Target, an HNH endonuclease (possibly one domain of it): MAKNEYGEKLDSNGYAPSILSKSPACLICGRYRTARHEVFFGPYRDKSKRLGLWANLCPWCHQNGVTAVHTNREADLRLKKWAQKKAMEYYGWPEARFIQEFGRLYL

Starting binder, a three-helix minibinder: MLTEKERKIEDFRKIWRKYRKLVRFEISGNASPEERDAVNKELDRLQEELSKLVGNVEEAISLMFDGIEEDNQ

Structure prediction before any mutation:
């Protein structure tokens, strides 16, 4: 059984349990019928999966709405700021470690 | 006296509260299957209203994200 560096079990697609979404409901609006959104994507996508830095988002909050993270840079950055805070709290990381892992600070 | 922009944001805030209240009812376990269907149709309608009321995207995003911090504090 695959595990991340903190001993969290990974599912068949490489996801640790989310440290951001505590339920199947959309993190932002609370509706169901969600997809997993890796908060730090691109070159960091697999690391986001492995460290639980992903969120359940409904289509409106994920892709289709005027405030969706895929269509609105301000929403994307706001989620990244919140996720940075949660990662540093959960894993006990100083800012330097976050930069090492994700390339910059968002806070 | 509110400007048109201020009125839109106040309306957005009111509709967003209603939206969140209905979502909480749906997930409470107290809703029947018929009530869940009706609530989801109403949520779709409110979602359309919210989309029309977005005047300042930054402010709408702020209102929507405030609940994340409350729910996770």
């Amino acid at each position: 059984m695959a595990k991340n560096e903190y001993g969290e079990k990974l599912d068949s697609n490489g996801y640790a349990p989310s440290i951001l979404s505590k339920s199947p409901a959309c993190l932002i609006c609370g509706r169901y019928r969600t997809a997993r959104h890796e908060v730090f994507f691109g070159p960091y996508r697999d690391k986001s999966k492995r460290l639980g830095l992903w969120a359940n988002l409904c289509p409106w909050c994920h892709q289709n709405g005027v405030t969706a993270v895929h269509t609105n840079r301000e929403a994307d950055l706001r989620l990244k700021k919140w996720a940075q805070k949660k990662a540093m709290e959960y894993y006990g990381w100083p800012e330097a470690r976050f930069i090492q892992e994700f390339g910059r600070l968002y806070l | 006296m509110l400007t048109e922009k201020e009125r839109k944001i106040e309306d957005f805030r009111k509709i967003w509260r209603k939206y969140r209240k209905l979502v909480r009812f749906e997930i409470s376990g107290n809703a029947s299957p018929e009530e869940r269907d009706a609530v989801n149709k109403e949520l779709d309608r409110l979602q359309e209203e919210l989309s029309k009321l977005v005047g300042n995207v930054e402010e709408a995003i702020s209102l929507m994200f405030d609940g994340i911090e409350e729910d996770n504090q």

HNH endonucleases are enzymes that cut DNA. The site on this one combines two kinds of surface. Target loop residues S23, A25, L27 to R33 and C58 lie alongside W60, with R31 and R33 supplying positive charge. A second region, mostly helical, includes E74, A75, R78, L79, W82 and K86, with V66, T67 and N72 in nearby loops.

The starting binder meets this site with all three helices. Helix 1 reaches the loop around target C29 to R31 through W16, Y19, R20 and V23. Helix 2 faces target R31 with N40, L43, D44 and Q47, and target W60 with Q47 and L50. Helix 3 lays I61, M64, F65 and I68 over the greasier ground from I28 to W82.

Every structure and ranking here is a computer model's prediction, and none has been tested in the laboratory. Each variant starts from the running best, the strongest design so far by prediction. Try guessing each outcome from the old contacts before reading on.

## Variant 1: Q47M/V57Y/I68W/Q73R

Four swaps arrive together. In the starting binder, Q47 on helix 2 hydrogen-bonds to target R31 and rests against W60. On helix 3, V57 touches target N72, while I68 sits among L27, I28 and W82. Q73, at the loose C-terminal end, has no steady partner.

The variant ranks far worse, so the starting design remains the running best. M47 keeps W60 but not the hydrogen bond to R31. Y57 and W68 both find partners, including hydrogen bonds to the target backbone at W60 and L27 respectively, yet the whole pose shifts and Y19 and N40 lose their contacts with R31. A plausible reading is that the larger aromatic side chains don't fit the original arrangement, though the four swaps can't be separated.

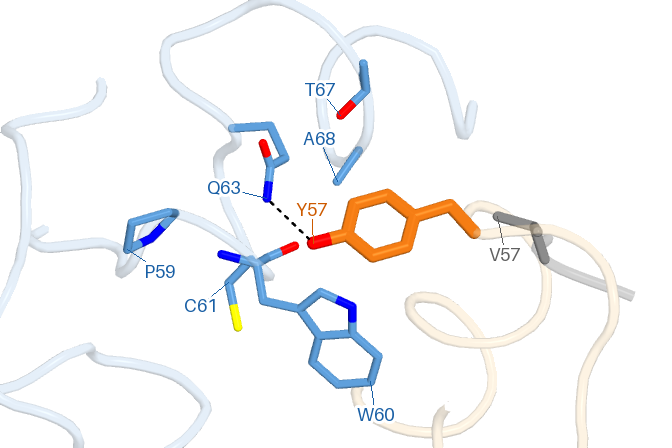
V57Y near target residues W60, Q63 and T67, with the old side chain gray, the new one orange and the target's residues blue; the old binder is laid onto the new pose. These views use one predicted model apiece and draw its polar contacts as dashes; some don't hold up in repeat predictions, and the text doesn't count them.

## Variant 2: S51A/E58N/I68M

S51 on helix 2 makes only light contact with target W60 and V66. E58 on helix 3 lies against target E74, an uncomfortable pairing of two negative charges. I68 again covers L27, I28 and W82.

Predicted binding is essentially unchanged, and the running best stays in place. A51 loses its faint contact, N58 still touches E74 without the like charge, and M68 covers the same three target residues as isoleucine did. Methionine is also greasy and of similar bulk, which probably explains why it is tolerated here.

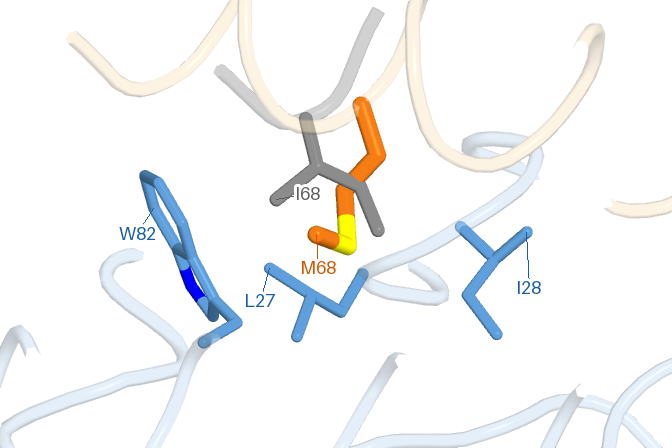
I68M beside target residues L27, I28 and W82.

## Variant 3: I27N/A60E/F65D/E69R

I27 on helix 1 brushes target G30 and Y32. On helix 3, A60 grazes T67, F65 sits among I28, R78 and L79, and E69 lightly touches W82. All four change at once.

This variant is predicted to weaken binding severely, and the running best is unchanged. The model no longer settles on a trustworthy arrangement, so the new side chains have no contacts worth reading. F65D stands out as a likely contributor, since it puts a charge where an aromatic ring met greasy I28 and L79, but the bundle doesn't prove it.

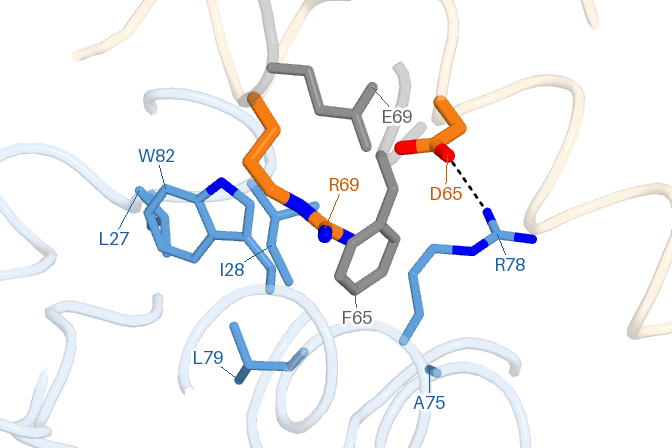
F65D and E69R near target residues I28, R78, L79 and W82.

## Variant 4: E69L

This single swap replaces E69, which only lightly touches target W82, with leucine.

The variant ranks about level with the running best and is not carried forward. L69 makes firmer contact with W82, and neighboring I61 picks up target N72. A greasy side chain next to tryptophan is reasonable chemistry, but the contacts don't explain why the extra packing brings no predicted gain.

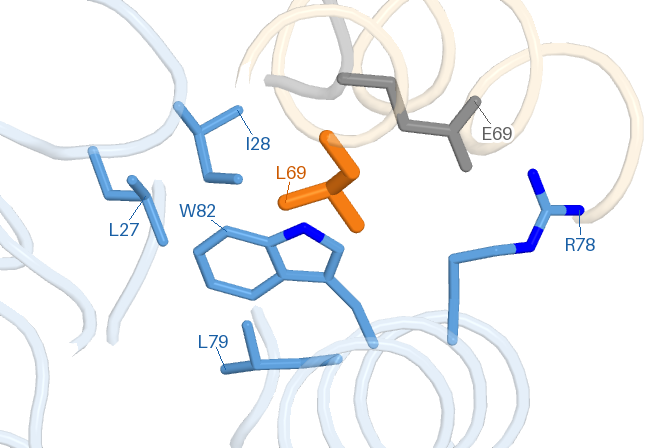
E69L beside target residue W82, with L27, I28, R78 and L79 nearby.

## Variant 5: I27R

Position 27 is now changed alone. The isoleucine makes slight contact with target G30 and Y32.

The swap is predicted to strengthen binding, and I27R becomes the running best. R27 rests more firmly against Y32. Arginine is long and positively charged, and such side chains often sit well against aromatic rings, which is a likely reason for the improvement.

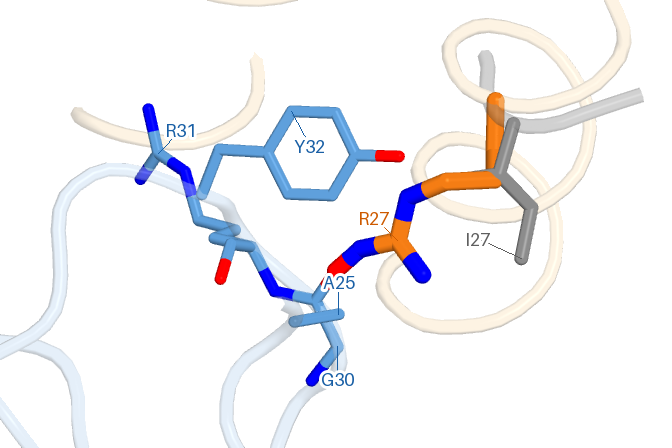
I27R near target residues A25, G30, R31 and Y32.

## Variant 6: D44Q/L50H/I61T/I68L

D44 on helix 2 forms a salt bridge with target R31, and L50 lies against W60. On helix 3, I61 touches T67, E74, A75 and R78, while I68 covers L27, I28 and W82.

Together these swaps rank worse, and the I27R design stays in front. Q44 has no steady partner. H50 keeps W60 and adds T67, T61 gains a hydrogen bond to N72 but gives up T67 and R78, and L68 loses I28. Binder E26 forms a new salt bridge with R31, while Q47 loses its hydrogen bond there. Removing the negative charge at position 44 probably hurts, though its share of the drop is unknown.

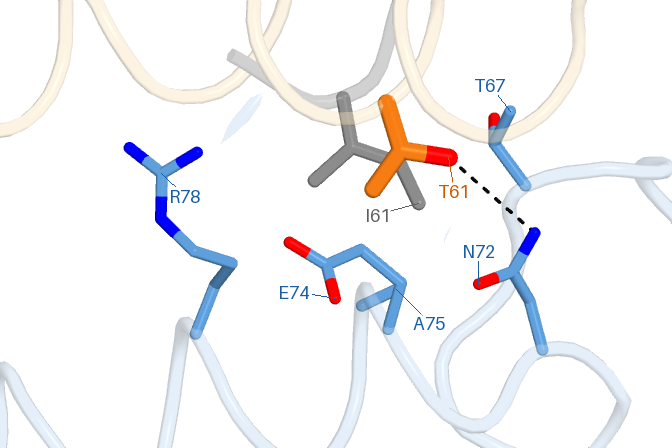
I61T near target residues T67, N72, E74, A75 and R78.

## Variant 7: W16H/I61V/I68M

W16 on helix 1 lies against target C29 and W60. I61 and I68 make the helix 3 contacts described above. Here the tryptophan becomes histidine, and the two isoleucines become valine and methionine.

The variant ranks better and becomes the running best. H16 touches nothing steadily. V61 keeps T67, E74 and A75 but not R78, and M68 holds all its partners. Elsewhere, R27 gains a hydrogen bond to target S23, E69 a salt bridge with R78, and E26 a contact with Y32. These new polar contacts may outweigh the lost packing, but the three swaps can't be credited separately.

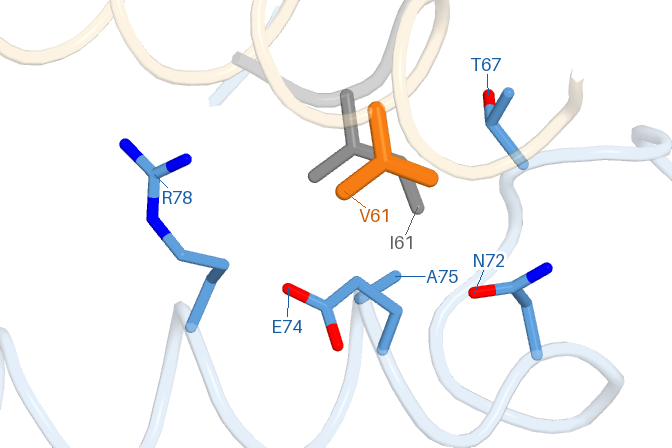
I61V near target residues T67, N72, E74, A75 and R78.

## Variant 8: V23A/A60Y/E69Q/Q73M

V23 on helix 1 rests against target G30, and A60 on helix 3 grazes T67. E69 now bridges to R78 and lies against W82. Q73 remains without a steady partner.

Predicted binding falls sharply, and the running best doesn't change. The pose shifts: A23 meets Y32 instead of G30, Y60 presses more fully on T67, and Q69 only grazes W82. R27 also loses S23 and A25. Glutamine carries no charge, so it can't keep the salt bridge to R78, which may be part of the cost.

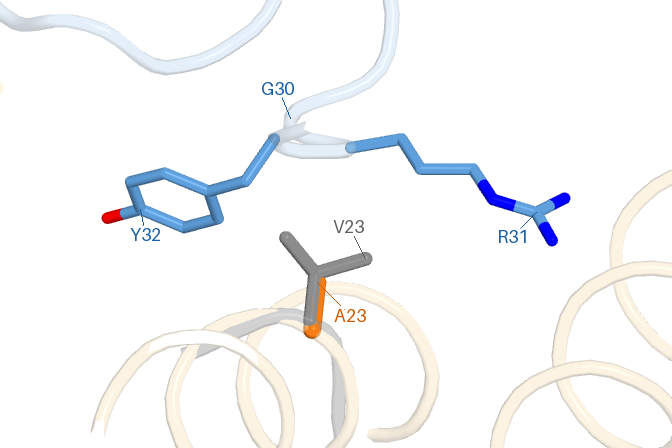
V23A near target residues G30, R31 and Y32, with the old binder laid onto the new pose.

## Variant 9: R27E/Q47M/V61A/F65L

R27 hydrogen-bonds to target S23 and touches A25 and Y32. Q47 holds R31 and W60, V61 covers T67, E74 and A75, and F65 sits among I28, A75, R78 and L79. Each of these four contact residues is replaced.

The result ranks far lower, leaving the running best as it was. No reliable binding arrangement emerges, so the fate of each contact is unknown. Alanine and leucine are smaller than the valine and phenylalanine they replace and may cover the greasy surface less fully, but the other two swaps could matter as much.

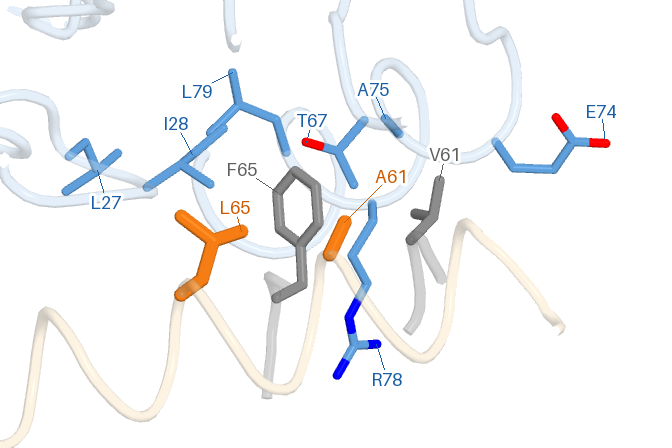
F65L and V61A near target residues I28, T67, E74, A75, R78 and L79.

## Variant 10: R27L/M64T/F65W/E69W

R27, F65 and E69 have the roles already described. M64 on helix 3 lies against target I28 and W60. The swaps bring in leucine, threonine and two tryptophans.

This combination is predicted to weaken binding greatly, and the running best holds. Once more the model finds no dependable pose. Threonine is shorter and more polar than methionine, so it probably suits I28 and W60 less well, but nothing here isolates that effect.

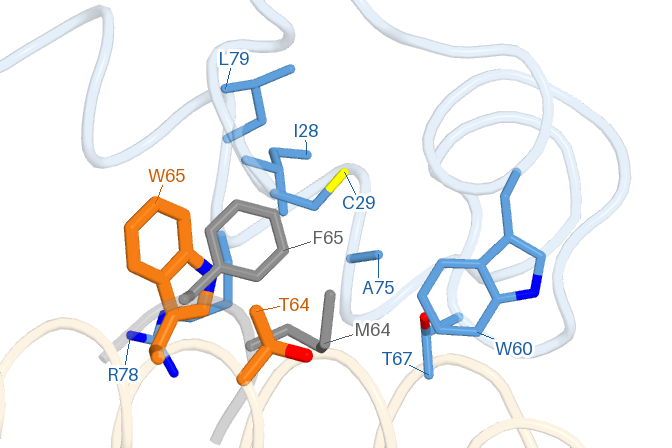
F65W and M64T near target residues I28, W60, A75, R78 and L79, with the variant laid onto the earlier design's pose.

## Variant 11: E58N

E58 sits against target E74, one negative charge beside another. This swap tests asparagine there by itself.

No clear change in predicted binding follows, and the running best is retained. N58 still touches E74. Removing the like charge sounds helpful, so the repulsion is probably too mild to matter much in this setting.

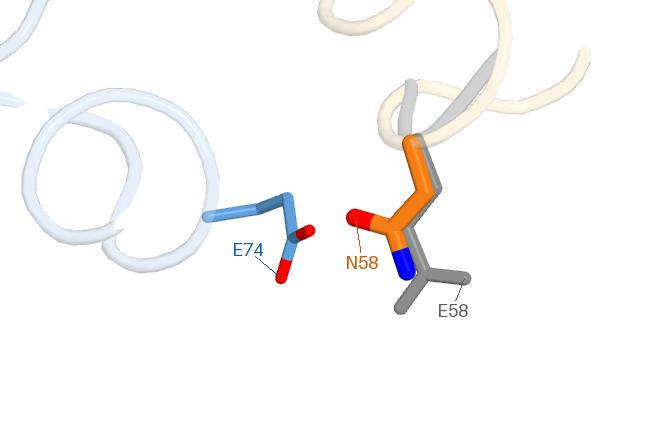
E58N beside target residue E74.

## Variant 12: R27E

Position 27 is again changed alone, this time from arginine to glutamate. R27 hydrogen-bonds to target S23 and touches A25 and Y32.

The variant ranks far worse, and R27 stays in the running best. E27 only grazes A25, G30 and Y32, and the bond to S23 is gone. The binder's backbone at N40 also loses its hydrogen bond to R31. Glutamate is shorter than arginine, which may explain the thinner contact. Charge is a poor explanation, because the nearby target arginines should welcome an acid.

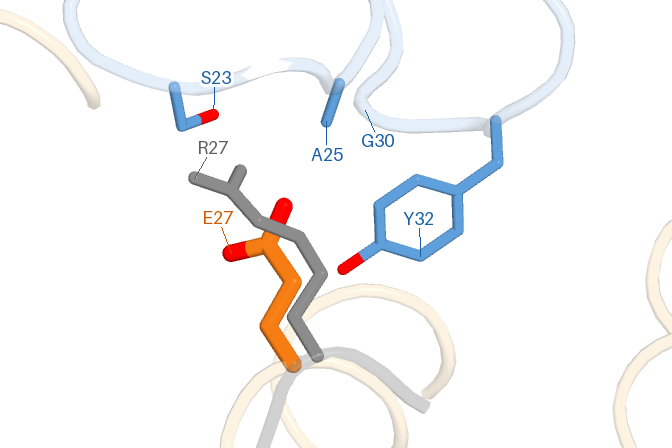
R27E near target residues S23, A25, G30 and Y32.

## Variant 13: Q47M

Q47 both hydrogen-bonds to target R31 and rests against W60. Methionine now takes its place with no other change.

Binding is predicted to weaken, and glutamine remains in the running best. M47 keeps W60 but loses R31. The N40 side chain also lets go of R31, and L50 loses W60. Methionine's greasy side chain is a poor hydrogen-bonding partner for a charged arginine, which likely accounts for part of the loss.

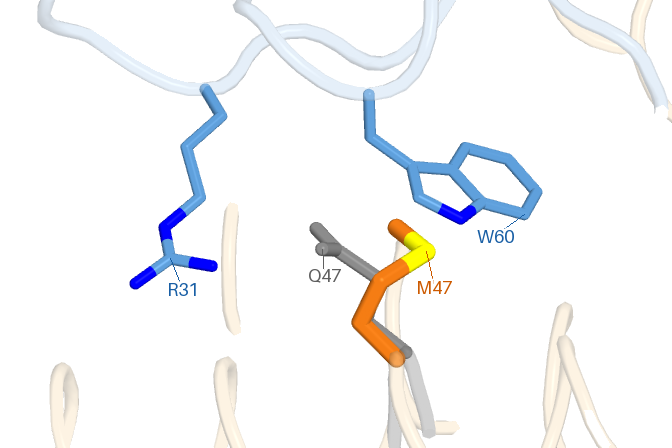
Q47M beside target residues R31 and W60.

## Variant 14: E26Q/N40V/Q47N

E26 on helix 1 touches target Y32. N40 on helix 2 hydrogen-bonds to R31 through both its backbone and its side chain, and Q47 holds R31 and W60.

The three swaps together rank far below the running best, which is kept. The model offers no trustworthy pose to inspect. Valine's side chain can't hydrogen-bond to R31, so N40V is a reasonable suspect, but only one of three.

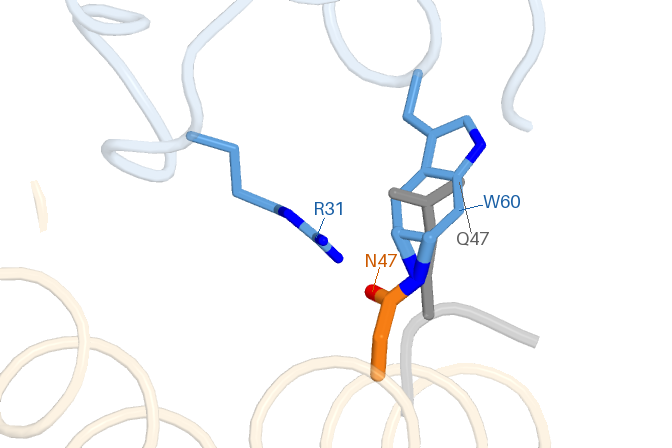
Q47N beside target residues R31 and W60.

## Variant 15: E4K/Y19H/N40D/K52E

E4 on helix 1 and K52 on helix 2 have no steady target contact. Y19 lies against target C29, and N40 holds R31 as before. Two of the swaps therefore fall at the interface and two outside it.

This variant ranks better and becomes the running best. K4 and E52 still touch nothing. H19 keeps C29 and adds R31, while D40 retains its backbone hydrogen bond and forms salt bridges with R31 and R33. A negative charge facing two arginines is a likely source of the gain, though the swaps were made together.

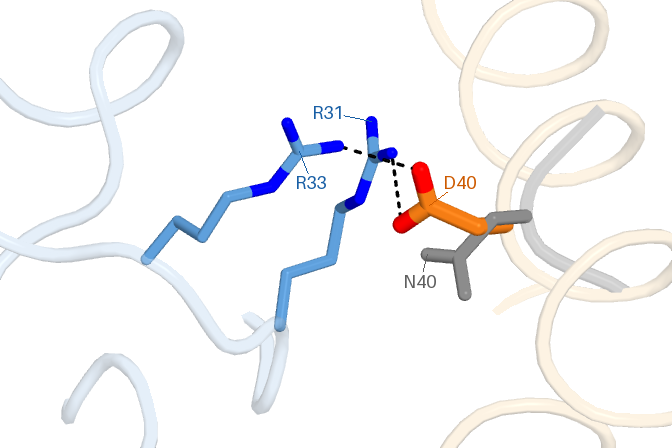
N40D beside target residues R31 and R33.

## Variant 16: H19Y/V23A/E26L/D40Q

H19 touches target C29 and R31, V23 touches G30, and E26 touches Y32. D40 has its salt bridges to R31 and R33. All four are replaced.

The variant is predicted to bind far more weakly, and the running best stands. Y19 loses R31, and A23 moves to C29. L26 touches G30 and Y32, with a backbone hydrogen bond to the latter. Q40 still reaches R31 and hydrogen-bonds to the backbone of Y32, but a neutral side chain can't form salt bridges, which may explain some of the drop.

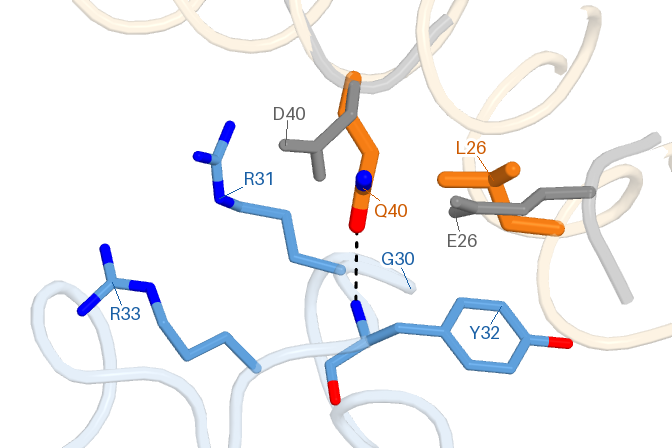
E26L and D40Q near target residues G30, R31, Y32 and R33, with the old binder laid onto the new pose.

## Variant 17: K4E

K4 on helix 1 lies away from the target. This swap restores the glutamate found in the starting design.

The ranking barely moves, and the running best is kept. E4 makes no contact either, as expected for a position off the interface. D40 loses its salt bridge with R33 in this pose, with no clear predicted cost. The result also suggests that K4 adds little to the gain seen when it arrived with three other swaps.

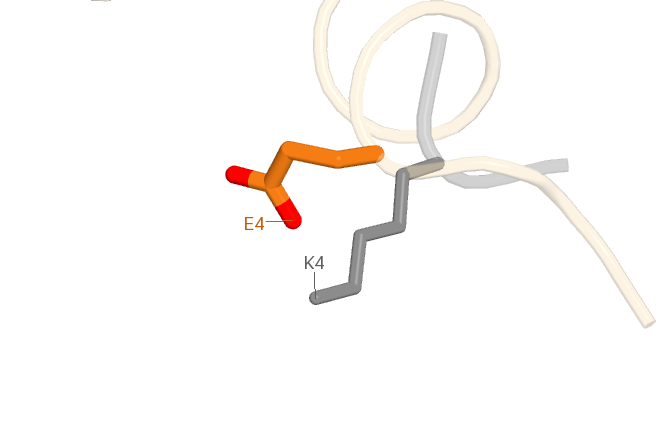
K4E on helix 1, with no target residue close enough to be drawn.

## Variant 18: D40Y/Q47E/M64F/N72K

D40 and Q47 both engage target R31, M64 lies against I28 and W60, and N72 near the C-terminus grazes L27, W82 and K86.

These swaps rank far worse, and the running best is unchanged. Y40 touches only R33. E47 forms a salt bridge with R31 and keeps W60, F64 spreads over I28, C29, W60 and C61, and K72 still only grazes the target. Losing the negative charge at position 40 may cost more than E47 returns, but the bundle leaves this open.

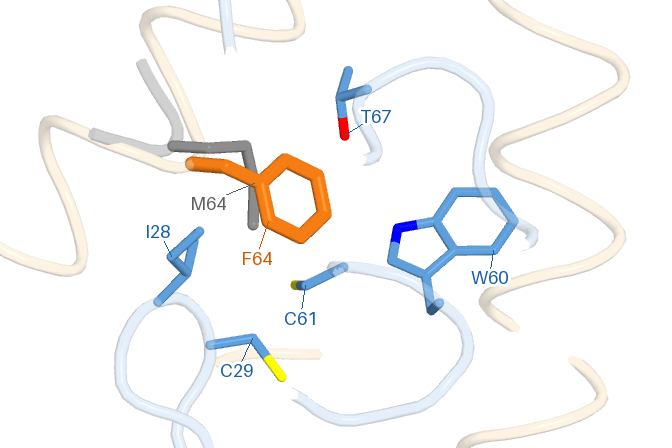
M64F near target residues I28, C29, W60, C61 and T67.

## The final design

The best design overall is the E4K/Y19H/N40D/K52E variant, which also carries I27R, W16H, I61V and I68M from earlier rounds. It is predicted to bind far more strongly than the starting binder.

Final binder: MLTKKERKIEDFRKIHRKHRKLVRFERSGNASPEERDAVDKELDRLQEELSELVGNVEEAVSLMFDGMEEDNQ

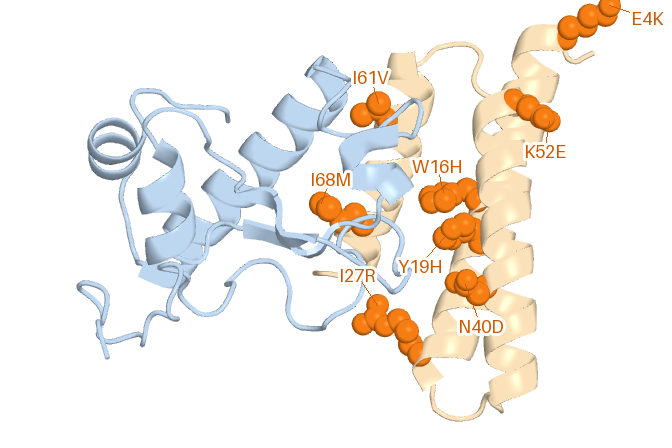
The whole final complex, with the target pale blue, the binder pale orange and the side chains that differ from the start shown as orange spheres.

## What this target wants from a binder

The predictions favor a binder that answers target R31 and R33 with acids and hydrogen-bonding side chains. D44 and D40 supply the charge, and every bundle that removes either one ranks lower. At position 47, glutamine serves both R31 and W60. Replacing it with methionine alone weakens predicted binding, while asparagine and glutamate appear only in losing bundles.

Position 27 gives the clearest lesson, because two of its swaps were made alone. Arginine beats isoleucine, and glutamate is far worse than arginine. A long, positively charged side chain seems to suit the surface around S23, A25 and Y32.

Helix 3 needs a mostly greasy face. Position 68 accepts isoleucine or methionine, and valine works at 61 in the best design. F65 and M64 look worth keeping, since every bundle that changes them fails, though none isolates them. E69 can bridge to R78, but its value depends on the surrounding design: leucine was neutral there in the starting binder. Position 58 tolerates asparagine, and position 4 has little influence.

The predictions advise against removing the acids that face the arginines, placing glutamate at 27, or giving up the hydrogen bond from 47. More tentatively, they caution against a charge at 65 and oversized side chains at 57, 60 or 68. Added contact alone is no guarantee, as several variants gain packing and still rank no better.